# A nanobody interface with a HicA family toxin

The target was a HicA family addiction module toxin from Bacteria candidate phyla, possibly a single domain of it: MPRITPIHWRKLLKVLEMEGAIVVGQTGDHIELKKPGAIRRLVVPRYKNIPVFIIENNLKTAGISRQRYFELLRKV

The starting binder was a nanobody of 125 residues: DVQLVESGGGSVQAGGSLRLSCAASGKNFRIYDMGWFRQAPGKEREGVAAGLYRPGVAYYADSVKGRFTVSLDNAENTVYLQMNSLKPEDTALYYCAAYVGKDDDDDDEGDIAYWGQGTQVTVSS

Predicted starting complex, target first:
Amino acid sequence: MPRITPIHWRKLLKVLEMEGAIVVGQTGDHIELKKPGAIRRLVVPRYKNIPVFIIENNLKTAGISRQRYFELLRKV
Amino acid sequence: DVQLVESGGGSVQAGGSLRLSCAASGKNFRIYDMGWFRQAPGKEREGVAAGLYRPGVAYYADSVKGRFTVSLDNAENTVYLQMNSLKPEDTALYYCAAYVGKDDDDDDEGDIAYWGQGTQVTVSS
């Protein structure tokens, strides 16, 4: 089973956009996205290597399964 | 020129609570993000909690969700980690980290610009 590892913020942003999240703004070093059905906004910090727990929290909020995440990650 | 100093570590029995503090100091800096990381003996450093500046946004590792709370005191340039219902598995050296980089295109540095020296937390069964 592959592990989720740190990734560049542009890759995480692309994954979220491919699953229907829409950039609605930026505050400092953070990109904010809205996804219909999510209980809160998604926040992608502009880190070169986003820590795994931040990736996992974004996926959970966005309703993206681990399997789907890896499928999307291959396309970014 | 940012310095981060953690405090509040110590020894506690399982089920107990501790509150860690991380005081940030330096000239002409802004803290955009503050995070907590930990490293247990023989393990890799792992992320624990991150407090983002927009209200209602904080991220937690699954292993600490519901037990740990991150908070920020802007007036004191201090971030806190409230640790409740502590378990022996939480024993680790806890580090505060801050990101103060630019939001521009030249970012071949690391993703966390500054680290504290760490504060030890030991939870006895």

Numbering runs sequentially along each chain, without an antibody scheme. All structures and binding effects here were computed, not measured.

The site spanned the target's strand residues His30 and Val43, a loop carrying Tyr47, Lys48 and Pro51, and a helix bearing Phe53, Ile54 and Asn57. The binder's CDR2 lay against the strands and helix, while CDR1 and CDR3 met at the target's Tyr47. Each mutant was built on, and compared with, the best design so far.

## CDR2 at the target's helix

We began with Ala50Ser, where the binder's alanine packed against the target's Phe53. This mutant was disfavored by the calculation, and no reliable pose emerged. A hydroxyl may have been a poor substitute for a plain methyl beside that aromatic ring.

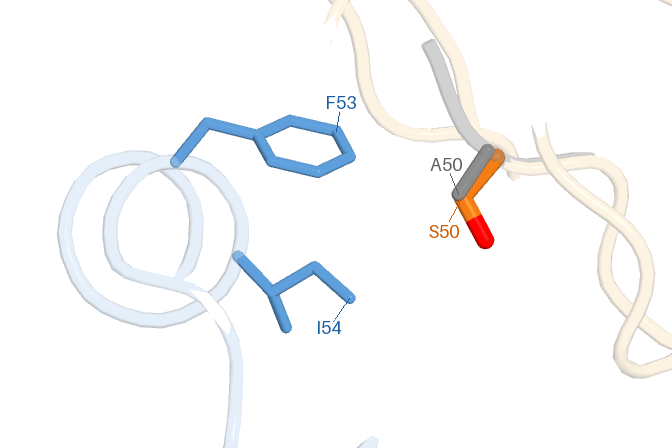
Ala50Ser near the target's Phe53 and Ile54, with the old side chain gray, the new one orange and target residues blue. Only one of the repeated predictions is pictured each time, with dashes for its possible hydrogen bonds; the text goes by what most predictions agree on, which may be fewer bonds.

## CDR3 and CDR1 around the Tyr47 loop

Glu109Phe replaced a CDR3 acid that only grazed the target's Lys48. It came out behind in the prediction, with its placement uncertain. So faint a contact explained little, though an exposed charge may have suited the loop better than a greasy ring.

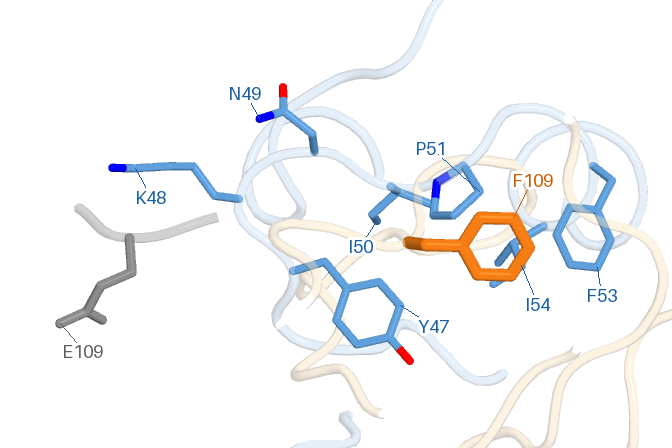
Glu109Phe, laid onto the earlier pose, with target residues including Tyr47, Lys48 and Asn49.

Nearby, Asp107Val changed a binder residue that brushed the target's Trp9 and Arg46. The calculation disfavored it and settled on no convincing complex. Perhaps a branched, nonpolar side chain fitted badly in this acidic loop.

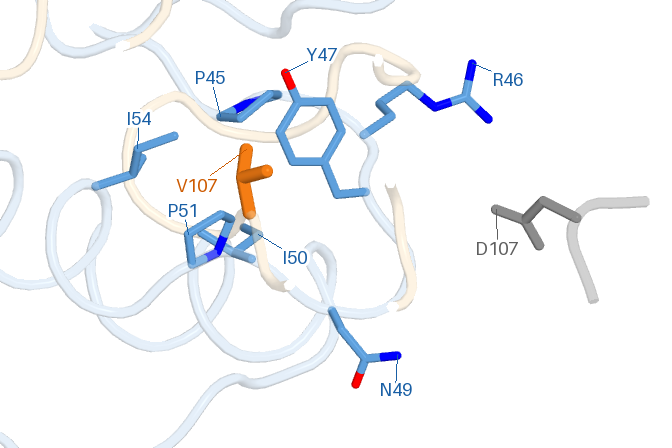
Asp107Val, laid onto the earlier pose, with target residues including Pro45, Arg46 and Tyr47.

In CDR1, Asp33Glu lengthened a side chain that hydrogen-bonded to the target's His30 and Tyr47 and also rested against Tyr47. The mutant fell behind in the prediction and lacked a dependable pose. Since the charge was unchanged, the extra methylene had probably carried the carboxylate past its partners.

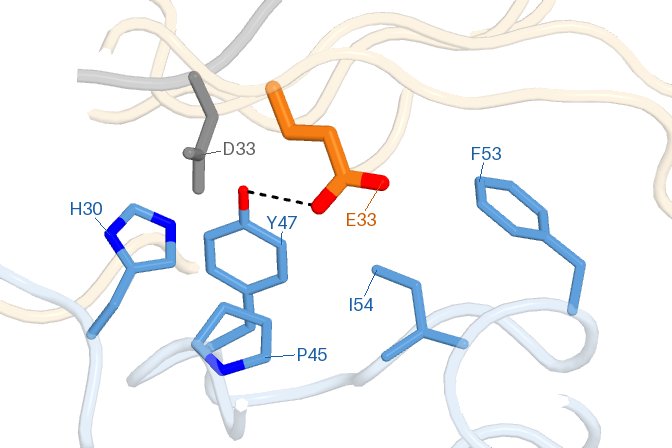
Asp33Glu with target residues including His30, Pro45 and Tyr47.

Asp111Glu made the same extension in CDR3, where the aspartate leaned on the target's Lys48. Here the prediction was essentially unchanged. The glutamate kept no lasting contact with the target, suggesting that the original one had mattered little.

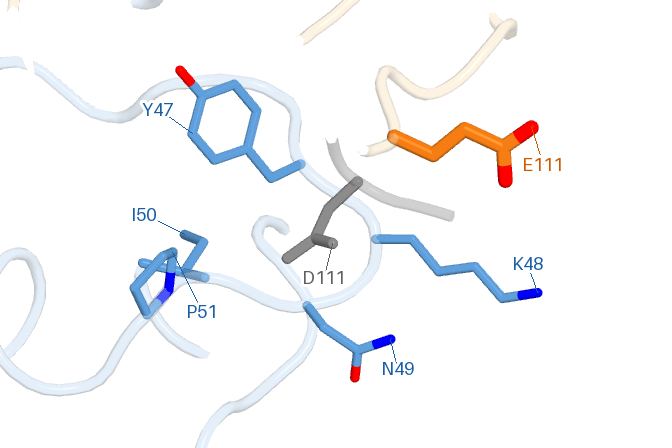
Asp111Glu with target residues including Tyr47, Lys48 and Asn49.

Asp103Tyr altered a CDR3 residue that had no consistent contact with the toxin. It was disfavored by the calculation, which could not place the binder with confidence. The contacts offered no explanation, though the loop's own shape might have changed.

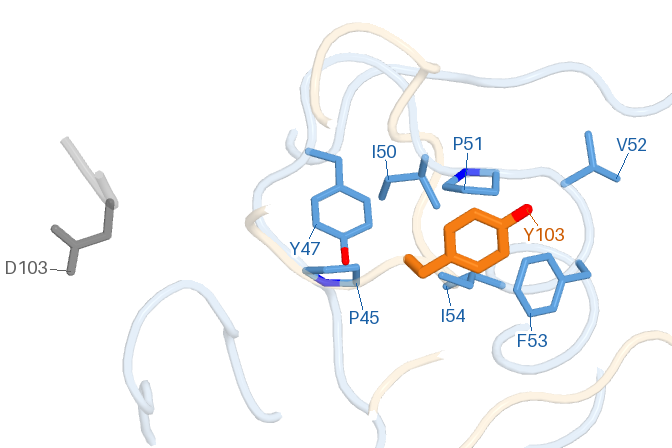
Asp103Tyr, laid onto the earlier pose, with target residues including Tyr47, Pro51 and Phe53.

Then came a pair, Tyr99Asp/Asp107Tyr. The binder's Tyr99 had packed on the target's Tyr47, while its Asp107 skimmed Trp9 and Arg46. Together the mutations came out behind in the prediction, leaving no trustworthy pose. Losing an aromatic contact was a plausible cause, but so was added bulk at 107, and this mutant could not separate them.

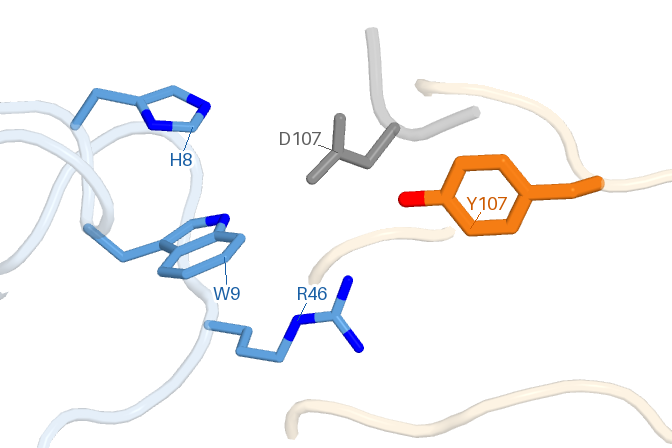
The Asp107Tyr mutation of the pair, laid onto the earlier pose, with the target's His8, Trp9 and Arg46.

Tyr99Trp instead enlarged the ring resting on the target's Tyr47. The calculation favored it, and it became the best design so far. The tryptophan kept Tyr47 and reached the target's Pro51 as well, probably because the broader indole could cover both rings. Elsewhere, the binder's Arg30 gained a salt bridge to the target's Asp29, and its Tyr59 settled against Val43.

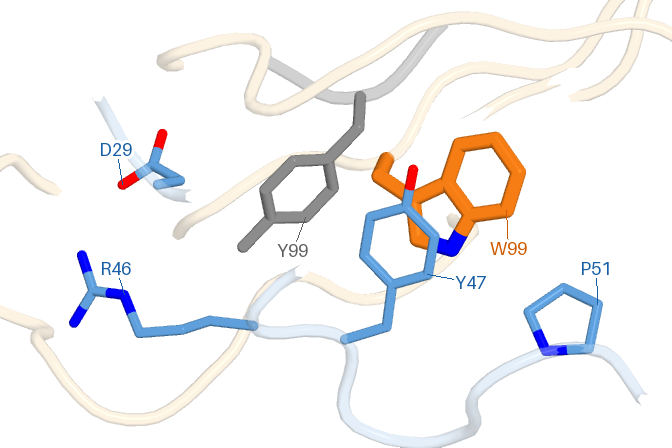
Tyr99Trp with the target's Asp29, Arg46, Tyr47 and Pro51.

With the tryptophan in place, Tyr32Val shrank a CDR1 side chain that lay against the target's Asp29. This mutant came out ahead in the prediction and was carried forward. Valine still touched Asp29, while the binder's Arg54 lost a salt bridge to the target's Glu32 and its Tyr59 slipped off Val43. Those contacts did not account for the gain, though the ring was evidently dispensable in the model.

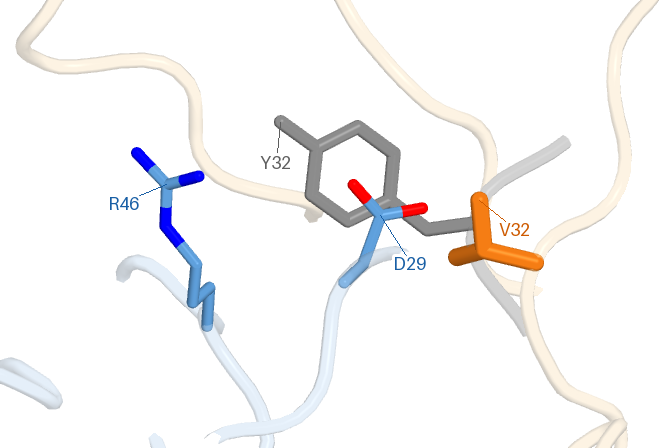
Tyr32Val with the target's Asp29 and Arg46.

## CDR2 across the strands and helix

Pro55Ala/Tyr59Phe changed two CDR2 positions. The proline had made no persistent target contact. The tyrosine had hydrogen-bonded to the backbone of the target's Val43 and packed on Phe53, Ile54 and Asn57. The pair was favored by the calculation, and both mutations were kept.

Ala55 now touched the target's His30, and Phe59 traded the hydrogen bond for packing on Val43 while retaining the helix contacts. The binder's Leu52 also gained the target's Pro45, and its Arg54 left Thr27. Removing the proline may have let the loop settle closer, and phenylalanine may have suited the largely nonpolar patch, but neither mutation was tested alone.

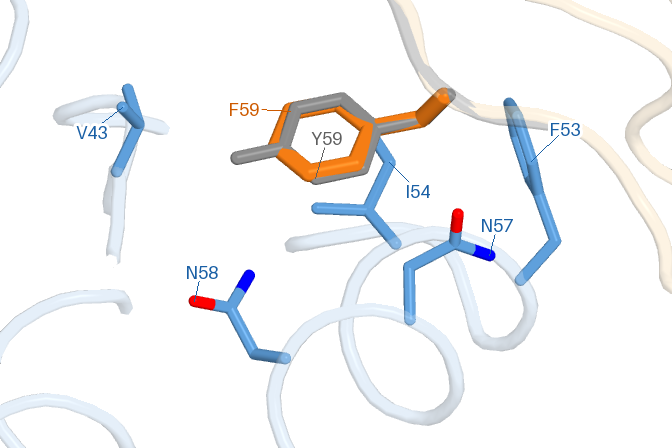
The Tyr59Phe mutation of the pair with the target's Val43, Phe53, Ile54, Asn57 and Asn58.

Asp33Glu/Ala50Asn revisited the binder's aspartate, bonded to the target's His30 and Tyr47, along with its alanine against Phe53. This combination came out far behind in the prediction, with no credible pose. Glutamate at 33 and a polar residue at 50 had each fared poorly before, so both may have contributed, in unknown proportions.

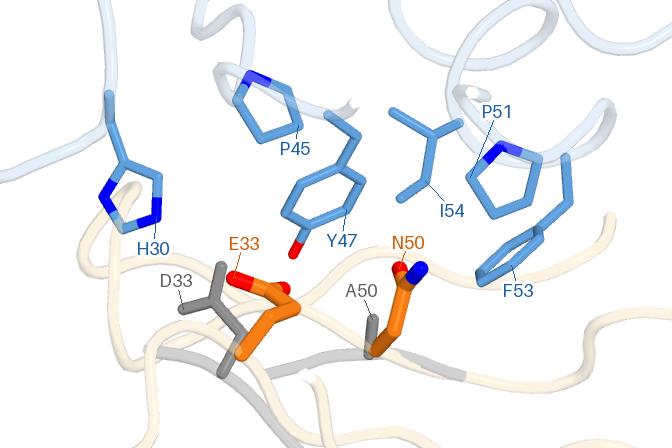
Asp33Glu/Ala50Asn, laid onto the earlier pose, with target residues including His30, Tyr47 and Phe53.

Leu52Tyr put a ring where the binder's leucine nestled against the target's His30 and Pro45. The calculation disfavored the change. Tyrosine held on to His30 but not Pro45, and the binder's Ala55 lost its own contact with His30. The larger, flatter side chain probably kept CDR2 from lying snugly on the strands.

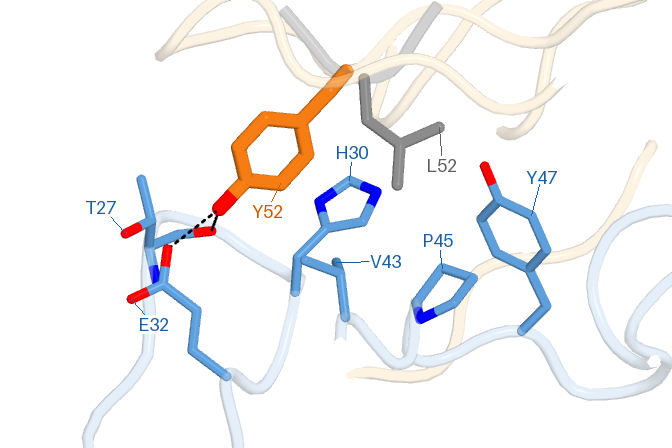
Leu52Tyr with target residues including His30, Val43 and Pro45.

## CDR3 and CDR1 near Arg46 and Asp29

Asp107Asn removed the charge from a binder residue that by now formed a salt bridge with the target's Arg10. The mutant came out about level in the prediction and was not adopted. Asparagine merely brushed the target's Arg46, so the salt bridge seemed to have contributed little.

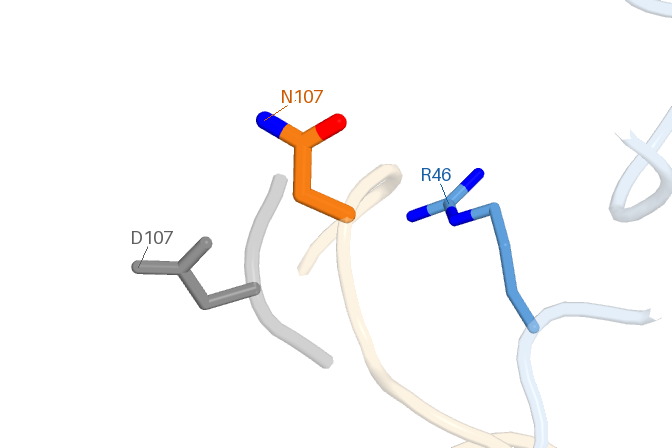
Asp107Asn beside the target's Arg46, with the old binder laid onto the new pose.

Gly110Ile added a side chain where the binder's backbone hydrogen-bonded to the backbone of the target's Arg46 and Lys48. It was favored by the calculation and became the best design so far. Isoleucine kept the Lys48 bond and packed against the target's Asp29, Arg46 and Tyr47. Backbone bonds to Arg46 disappeared, both here and from the binder's Asp106, and its Asp111 left Lys48. Filling the space beside Tyr47 presumably outweighed those losses.

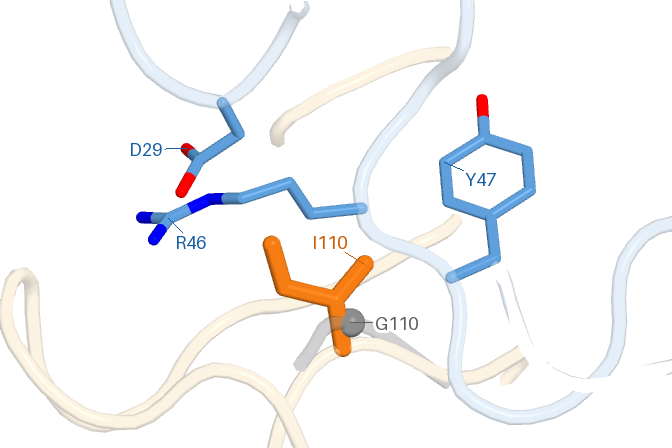
Gly110Ile with the target's Asp29, Arg46 and Tyr47.

Asp33Asn kept the length but dropped the charge of the binder residue bonded to the target's His30 and Tyr47. The calculation neither favored nor disfavored it, so aspartate stayed. Asparagine retained only the hydrogen bond to Tyr47. The binder's Arg54 replaced Arg30 as the salt-bridge partner of the target's Asp29, which Val32 no longer touched. Meanwhile, the binder's Phe59 reached Pro45, and its Lys65 neared the like-charged Arg40. Set beside the glutamate result, this suggested that length mattered more than charge at 33.

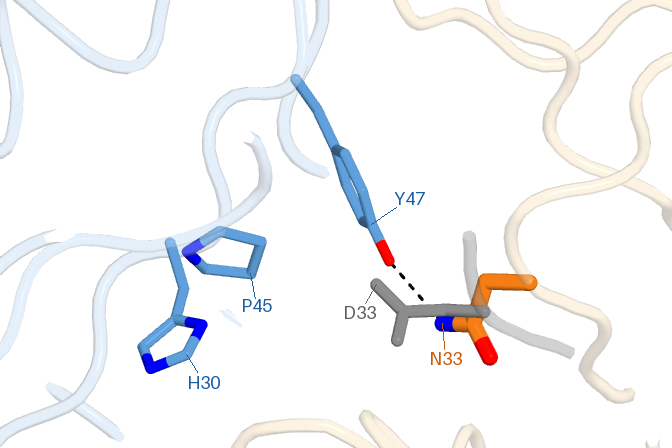
Asp33Asn with the target's His30, Pro45 and Tyr47.

Asp107Gly removed a binder side chain that now formed salt bridges with the target's Arg10 and Arg46, from a residue that also packed on Trp9 and bonded to it through the backbone. The prediction hardly moved, and aspartate was retained. Glycine only grazed Arg46. As with asparagine, the lost contacts seemed dispensable, so valine's earlier setback more likely reflected its shape or greasiness than the missing charge.

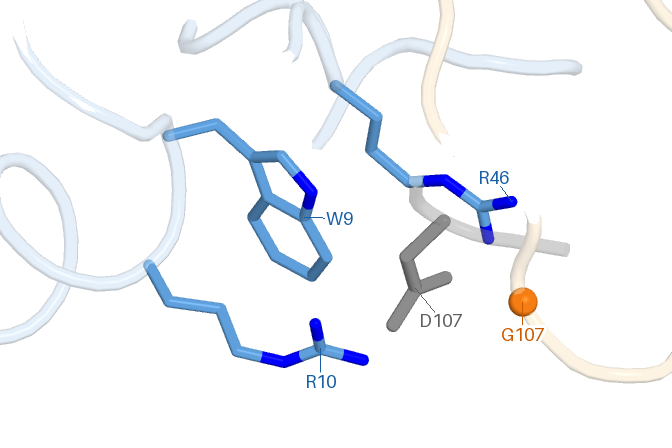
Asp107Gly with the target's Trp9, Arg10 and Arg46.

## The whole interface

The best design overall carried Tyr32Val/Pro55Ala/Tyr59Phe/Tyr99Trp/Gly110Ile. It came out far ahead of the start in the prediction, with a confidently modelled interface.

Its sequence was: DVQLVESGGGSVQAGGSLRLSCAASGKNFRIVDMGWFRQAPGKEREGVAAGLYRAGVAFYADSVKGRFTVSLDNAENTVYLQMNSLKPEDTALYYCAAWVGKDDDDDDEIDIAYWGQGTQVTVSS

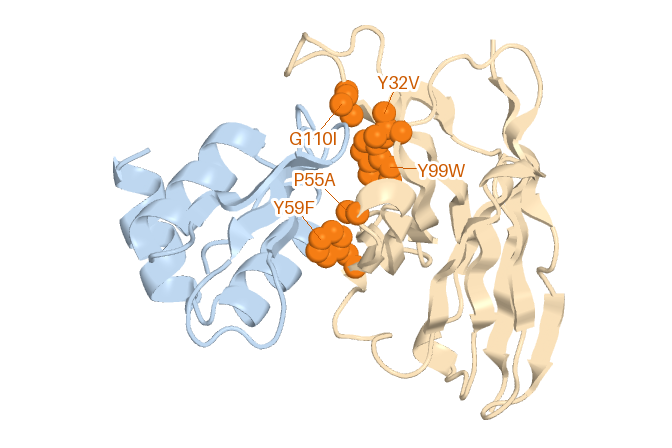
The final complex, with the target pale blue, the binder pale orange and side chains that differ from the start as orange spheres.

So what did this target want? Around its Tyr47, the predictions favored nonpolar packing from the binder: tryptophan at 99, reaching Pro51, and isoleucine at 110, backed by a main-chain bond to Lys48. They also favored a short hydrogen-bonding residue at 33, either aspartate or asparagine, and valine over tyrosine at 32 beside the target's Asp29.

On the strands and helix, they favored alanine at 50 against Phe53, leucine at 52 against His30 and Pro45, and, as a pair, alanine at 55 with phenylalanine at 59. The salt bridges from 107 appeared optional.

The predictions argued against a longer acid at 33, a polar group at 50, tyrosine at 52, and the bulkier, less polar replacements tried at 103, 107 and 109. Added bulk was favored where it extended packing around the target's Tyr47, and elsewhere the calculation mostly preferred a compact fit.